The target is PqqD, a peptide chaperone of pyrroloquinoline quinone biosynthesis from Alphaproteobacteria. The site is a set of β-strands and their connecting loops, where hydrophobic side chains lie among charged ones.

Target sequence: MRPERRRAFVTPASRPRLRRHVRLQFDPVRNAWALLSPERVFWPDEVSLDILRRCDGQATMGEMVSALAAEYDADEREVAADVTAFLQEWTDNLLVTL

The binder is a nanobody of 121 residues, with this starting sequence: QVQLVESGGGLVQAGGSLRLSCTASGYTEGIIEMAWYRQAPGKERELVAAITSGGTPNYADSVKGRFTISRDNTKNTVSLQMDSLKPEDTAVYYCNALRETDPPGSADMFWGQGTQVTVSS

Backbone model:
Amino acid sequence: MRPERRRAFVTPASRPRLRRHVRLQFDPVRNAWALLSPERVFWPDEVSLDILRRCDGQATMGEMVSALAAEYDADEREVAADVTAFLQEWTDNLLVTL
Amino acid sequence: QVQLVESGGGLVQAGGSLRLSCTASGYTEGIIEMAWYRQAPGKERELVAAITSGGTPNYADSVKGRFTISRDNTKNTVSLQMDSLKPEDTAVYYCNALRETDPPGSADMFWGQGTQVTVSS
Repeated sequence: MRPERRRAFVTPASRPRLRRHVRLQFDPVRNAWALLSPERVFWPDEVSLDILRRCDGQATMGEMVSALAAEYDADEREVAADVTAFLQEWTDNLLVTL
Repeated sequence: QVQLVESGGGLVQAGGSLRLSCTASGYTEGIIEMAWYRQAPGKERELVAAITSGGTPNYADSVKGRFTISRDNTKNTVSLQMDSLKPEDTAVYYCNALRETDPPGSADMFWGQGTQVTVSS
């Protein structure tokens, strides 16, 4: 019996991690941080990069939201919505696991 | 899909020159950058030179002044002129292309199979 693949939903208890073979790397020739996979490259903006650096499998989404809200002096509910949307999109694109 | 075919590799004496060529075919609309990478035995693959569709080149410090990347957008061809070659330039050279995709700020990466460059001392 083969398991069916289901959409994984982001929750405050999720501990996001970059998928196997996905890494952040600074490219000194392009002078930019890139998120590299075998088939795609992505150039995250500053806030996205800060989120991705916290995707280490240790921090929960809730902990990320609290830290980012404090760092940017931002409303925690707005940060939660933004972080959730970001992580959900990247999970759906198979770049992050929850 | 994009297919990349490299040519021009070979054996050359130190101080010599080679010209690599790479042609992209298939679904090439939206290619924003083409590049050459290289990988020597026991080393990580490294970016050597890149050129945007607008013609802006970038080079690794180790090849500046010796290598020249150029692009013919009408033929989807990128070339790497390699002058003053050194034994440390010995590597497999890979053509790379980046094509815009969703979401904004990302690209699909395509690779050639590589061409060997060997510089004898």

Residues are numbered sequentially along each chain, not by an antibody scheme. Every structure, and every gain, loss or neutral effect, is computed rather than measured.

At the start, the binder's CDR3 runs along a target strand, with G105, A107 and M109 making backbone hydrogen bonds to target W43, V41 and E39, respectively. Binder E33 forms a salt bridge with target R30, and binder D108 with target R40. Each design below changes the baseline, meaning the best binder so far.

The first change, P104→H, replaces a CDR3 proline that only grazes target F42. The mutant is predicted to bind less avidly than the baseline. It cannot be placed reliably on the target, so contacts offer no explanation, though proline's rigidity may help shape the loop.

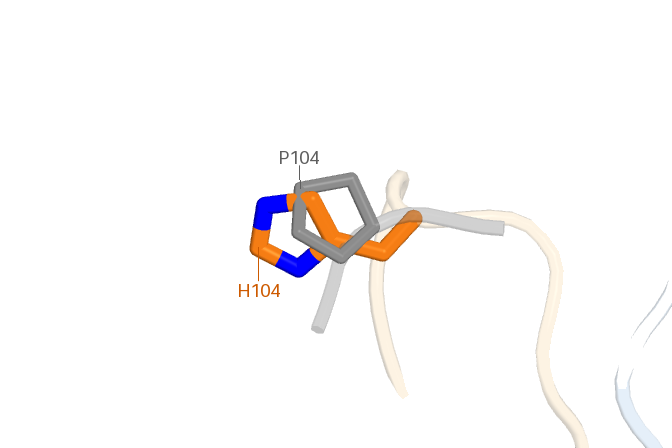
P104→H is shown with the old side chain gray and the new one orange; target residues, blue in close-ups, are too distant to appear here. These views use one predicted model apiece and draw its polar contacts as dashes; some don't hold up in repeat predictions, and the text doesn't count them.

G105→N alters a CDR3 glycine whose backbone pairs with that of target W43. This variant gains predicted affinity and becomes the baseline. N105 keeps the pairing. Elsewhere, binder E44 and R45 gain a salt bridge and a backbone hydrogen bond, respectively, to target R23, and binder W111 bonds to the backbone of target P38, while binder D102 loses its bond to target R40. The benefit may come from the whole binder settling differently.

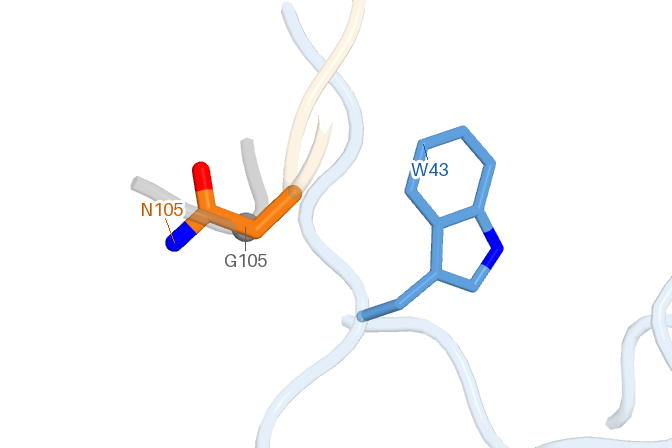
G105→N is shown with target W43.

T101→S/A107→I changes two CDR3 residues: T101 lightly contacts target R40, while A107 pairs with target V41 and rests against W43. The computed verdict is much worse, and no dependable pose emerges. Isoleucine may crowd the paired strands, but this design cannot separate the two changes.

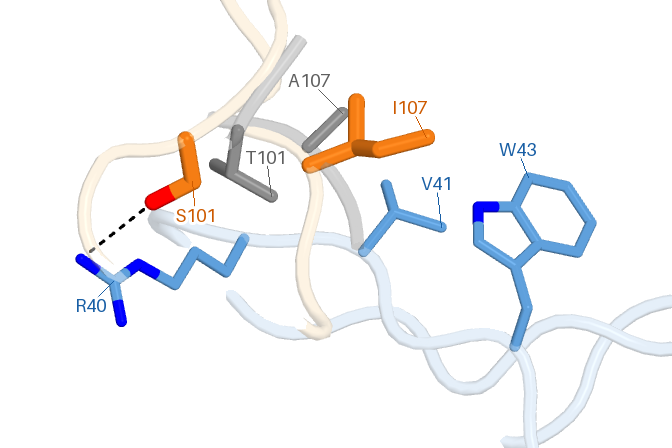
T101→S/A107→I is shown with target R40, V41 and W43.

N58→D puts a negative charge on a CDR2 residue that lies against target V29. In the model, it appears detrimental to binding. D58 still meets target V29, and binder L47 replaces E33 against that valine, but the hydrogen bonds from binder R45 and W111 disappear. A carboxylate may be unwelcome beside a target loop that already carries D27.

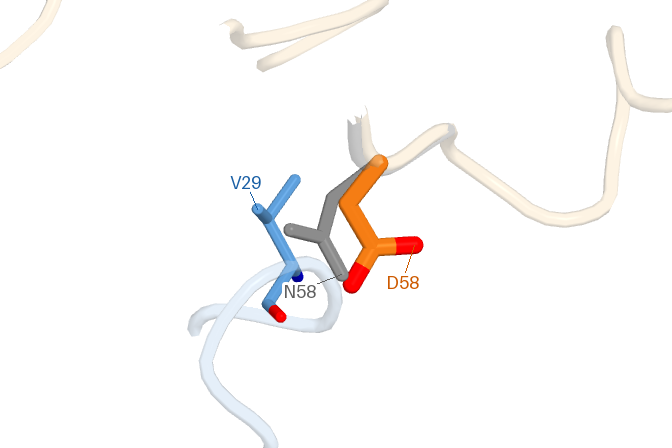
N58→D is shown with target V29, the old binder overlaid on the new pose.

N58→G removes that same side chain from its place against target V29. Swapping in glycine is expected to make a stronger binder, and the change is kept. G58 only brushes target P28 and V29, and binder E33 also leaves that valine, yet framework Y37 gains a hydrogen bond to target Q25. Removing bulk probably lets the neighboring framework sit more favorably.

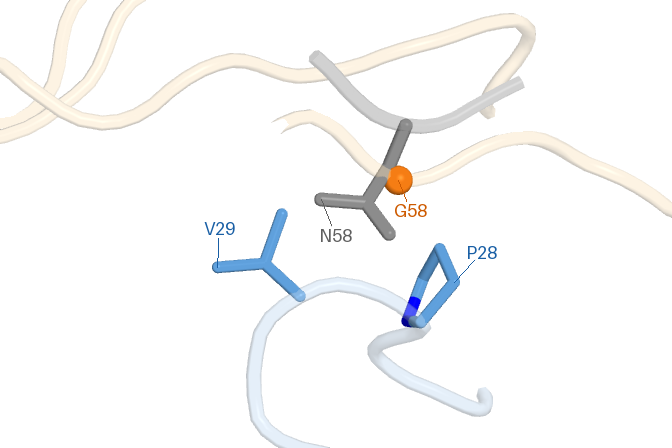
N58→G is shown with target P28 and V29.

A107→K places a long, charged side chain where alanine pairs with target V41 and touches W43. The mutant is predicted to bind far less avidly than the baseline. No convincing complex forms, suggesting that the space beside the tryptophan suits a methyl group but cannot accommodate lysine.

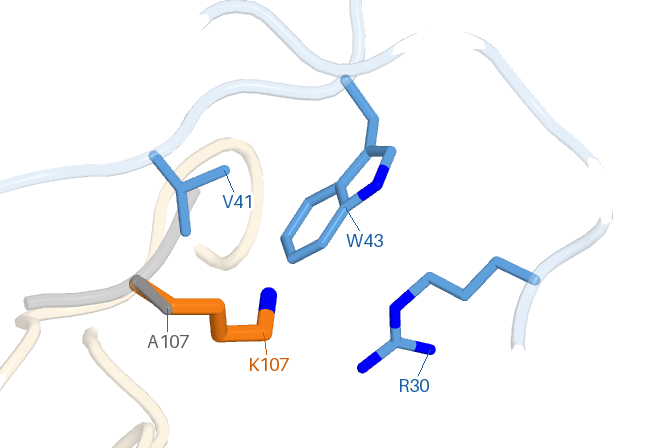
A107→K is shown with target R30, V41 and W43.

I32→D/A50→M changes a CDR1 residue that skims target R30 and a CDR2 residue that skims target V29. The variant loses predicted affinity. D32 makes no lasting contact, while M50 presses against target D27 and V29. Binder T101 gains a hydrogen bond to target R40, but binder Y37 loses its bond to target Q25. Methionine may prop the surfaces apart, although the loss of isoleucine could also matter.

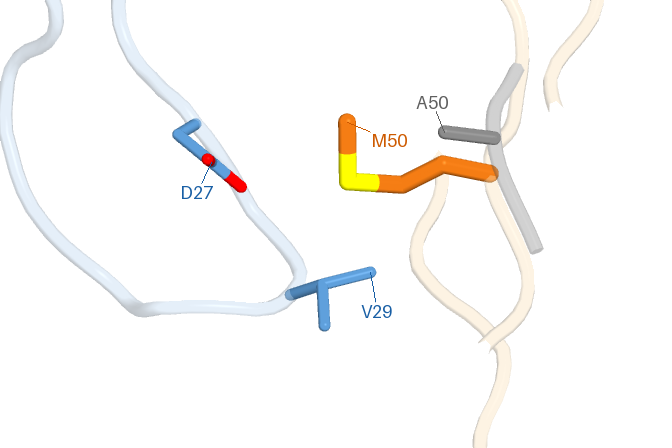
A50→M is shown with target D27 and V29.

In N105→T/M109→E, the asparagine pairs with target W43, and the methionine pairs with target E39 while nestling among L36, R40 and V41. The prediction is much worse, with no trustworthy pose. Glutamate would plausibly suffer in a partly hydrophobic site beside target E39, though threonine may share the blame.

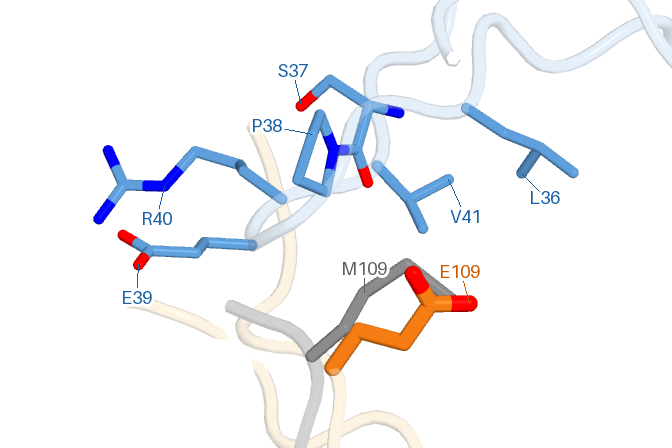
M109→E is shown with target L36 through V41.

E33→T/T52→Y replaces the CDR1 glutamate that bridges to target R30, close to the like-charged D27, and a CDR2 threonine at the edge of target V29. The pair appears strongly detrimental to modelled binding. T33 has no steady partner. Binder Y52 and A50 lean on target V29, but binder Y37 loses its hydrogen bond. The added packing seems a poor exchange for these polar interactions.

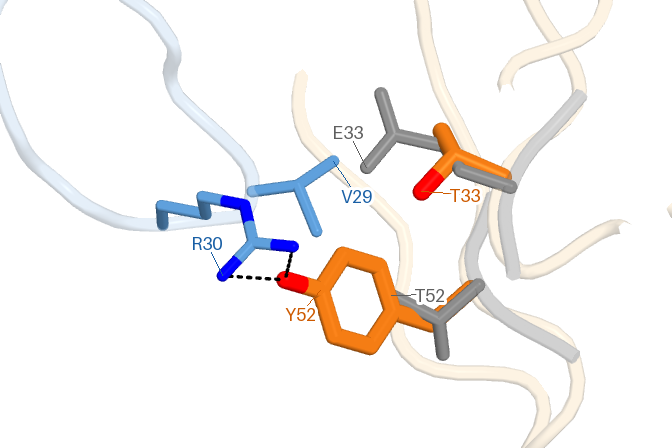
E33→T/T52→Y is shown with target V29 and R30.

E33→D/T52→S trims the same two residues, the partner of target R30 and the neighbor of target V29, by one carbon each. Swapping in the pair is expected to strengthen binding, and this design becomes the baseline. D33 keeps the salt bridge and remains near target D27, while S52 still just reaches target V29. These contacts do not explain the gain, although smaller residues may fit this loop more easily.

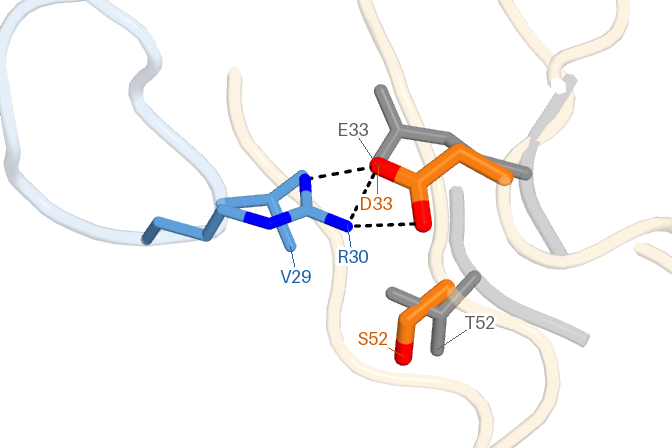
E33→D/T52→S is shown with target V29 and R30.

G58→I/S106→D changes the glycine near target P28 and V29, along with a CDR3 serine that hydrogen-bonds to target R40 and lies against F42. The mutant is predicted to bind far less avidly than the baseline. Its placement is uncertain; bulk at position 58, a charge beside the phenylalanine, or both could be responsible.

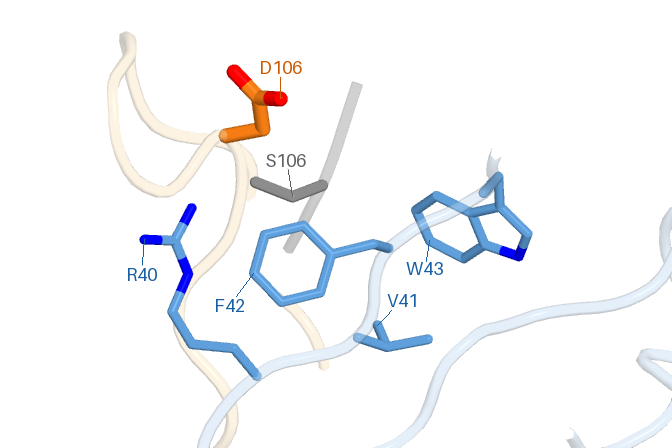
S106→D is shown with target R40 through W43, the variant overlaid on the earlier pose.

G58→T adds a small branched side chain where glycine brushes target P28 and V29. The variant loses a great deal of predicted affinity. T58 contacts target P28, but binder Y37 and E44 lose their links to target Q25 and R23. Filling this gap apparently costs interactions across the framework.

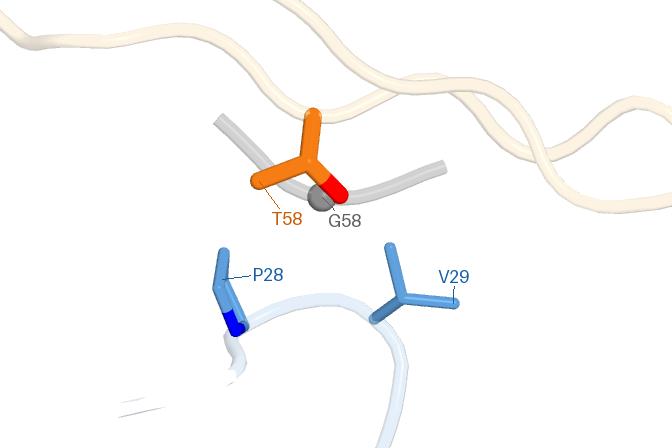
G58→T is shown with target P28 and V29.

P57→T replaces the adjacent CDR2 proline, which has only glancing contact with target P28 and V29. The computed call is no real difference, so the baseline stays. T57 is equally peripheral. Binder T56 gains contact with target V29 while binder E44 loses its salt bridge, perhaps an even trade.

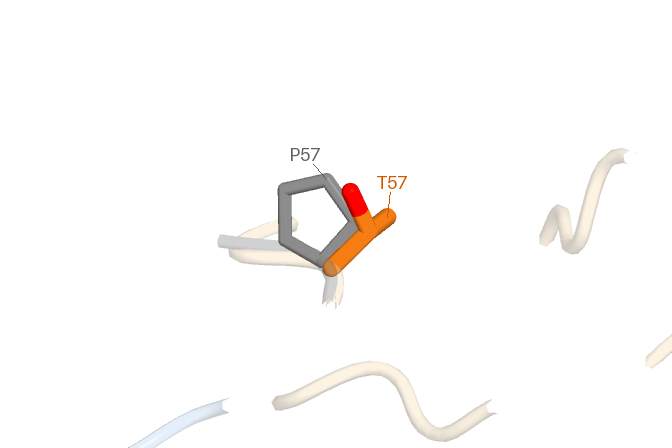
P57→T is shown with no target residue near enough to draw.

D33→E/G58→N restores two starting residues, replacing the aspartate paired with target R30 and the glycine beside target P28 and V29. The combination appears very detrimental to predicted binding. E33 keeps the salt bridge and touches target V29, N58 rests on target P28 and V29, and binder Y37 again loses its hydrogen bond. Extra bulk against this loop seems to displace the framework.

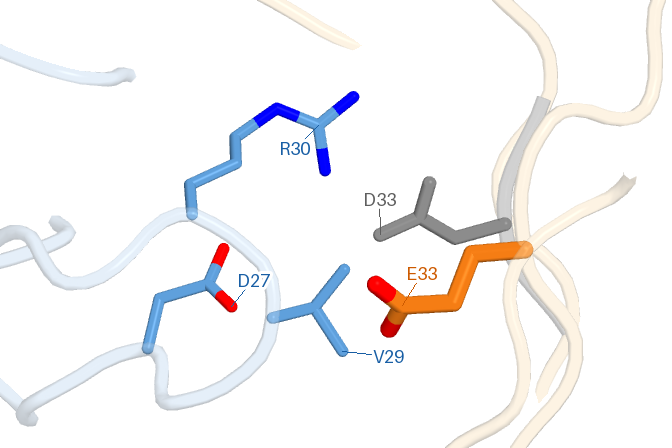
D33→E is shown with target D27, V29 and R30.

P103→Q/S106→V changes a CDR3 proline without a stable target contact and the serine that meets target R40 and F42. Swapping in these residues is expected to give a stronger binder, and both are carried forward. Q103 also lacks a stable contact, while V106 gives up the hydrogen bond and packs against both target residues. Valine may suit the aromatic ring and the arginine's hydrocarbon stem, though an effect of Q103 on loop shape cannot be excluded.

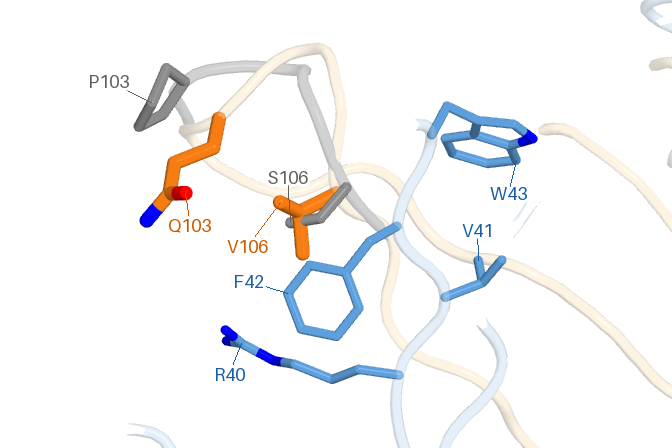
P103→Q/S106→V is shown with target R40 through W43.

N105→I/A107→V puts β-branched side chains on the residues paired with target W43 and V41. The mutant is predicted to bind much less avidly than the baseline, and it finds no reliable pose. Such residues generally favor strands, so the likelier problem is room near the tryptophan, from either change or both.

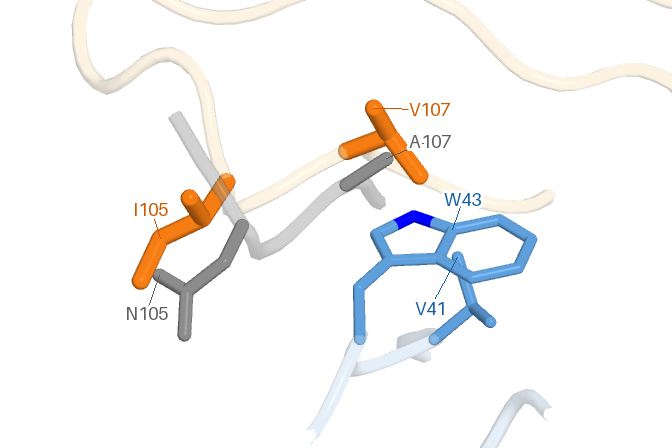
N105→I/A107→V is shown with target V41 and W43.

A107→M/M109→W enlarges the alanine against target W43 and the methionine among target L36, E39, R40 and V41. The variant's predicted affinity falls sharply. Both positions keep their backbone pairing, and W109 adds hydrogen bonds to the backbones of target S37 and P38. However, M107 no longer rests on target W43, binder Y37 loses target Q25 and L36, and binder R45 loses target R23. The larger residues probably fit only at the framework's expense.

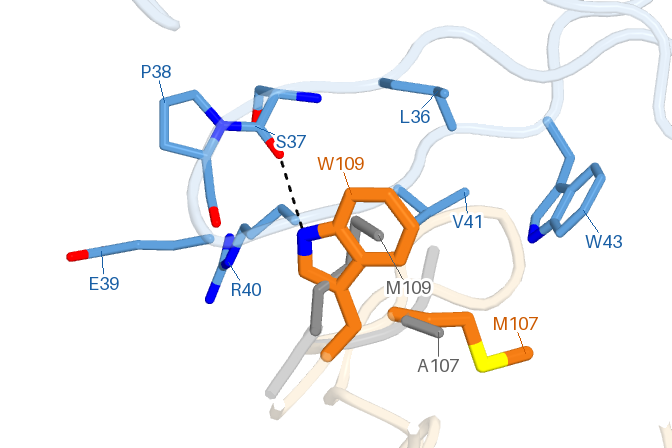
A107→M/M109→W is shown with target L36 through V41 and W43.

G58→L/L98→V enlarges the glycine near target P28 and V29 and shortens a CDR3 leucine lying against target V41 and W43. The computed verdict is much worse. L58 takes over contact with target P28 from binder L47, V98 scarcely reaches the leucine's partners, and binder Y37 parts from target Q25 and L36. Crowding at one position and a gap at the other may both contribute.

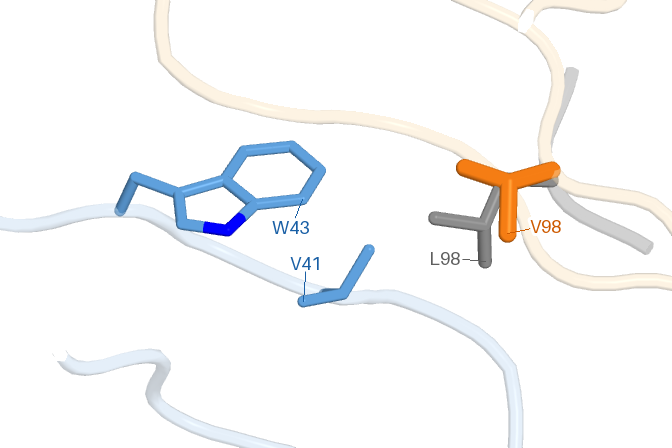
L98→V is shown with target V41 and W43.

Y59→H replaces a CDR2 tyrosine that only grazes target P28. It appears inconsequential for predicted binding and is not kept. H59 makes the same faint contact, suggesting that neither ring contributes much to the interface.

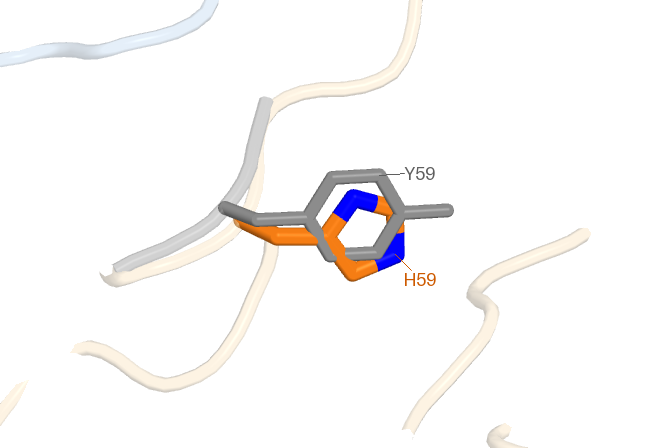
Y59→H is shown with no target residue near enough to draw.

The best design overall carries E33→D/T52→S/N58→G/P103→Q/G105→N/S106→V. It is predicted to bind far better than the starting nanobody, and its interface is modelled with confidence.

Its sequence is: QVQLVESGGGLVQAGGSLRLSCTASGYTEGIIDMAWYRQAPGKERELVAAISSGGTPGYADSVKGRFTISRDNTKNTVSLQMDSLKPEDTAVYYCNALRETDQPNVADMFWGQGTQVTVSS

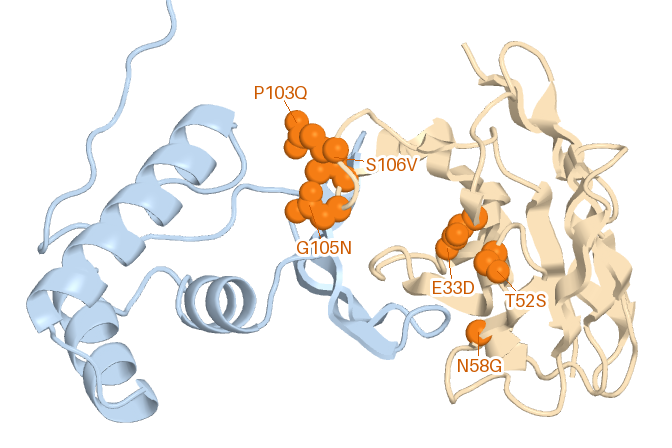
The whole final complex is shown with the target pale blue, the binder pale orange and the side chains that differ from the start as orange spheres.

Against this target, the predictions favor a CDR3 that pairs through binder positions 105, 107 and 109 with the backbone of target W43, V41 and E39. Asparagine is preferred to glycine at 105, and small alanine suits 107, where every design with a larger residue fares much worse. Binder L98, V106 and M109 supply hydrophobic packing, although their replacements are assessed only alongside other changes. Acidic residues at binder positions 33 and 108 meet target R30 and R40.

Opposite target P28 and V29, the predictions favor little bulk: glycine at binder position 58 above all, and the shorter D33 and S52 as a pair. That clearance appears to help the framework engage, with binder Y37 on target Q25 and L36, and binder R45, L47 and W111 on target R23, P28 and P38, respectively. The changes to avoid are those that crowd positions 58 or 107, and probably those that remove the acid at 33, put a charge at 109 or replace the proline at 104. A new local contact is seldom predicted to help when it costs the framework its hydrogen bonds to the target.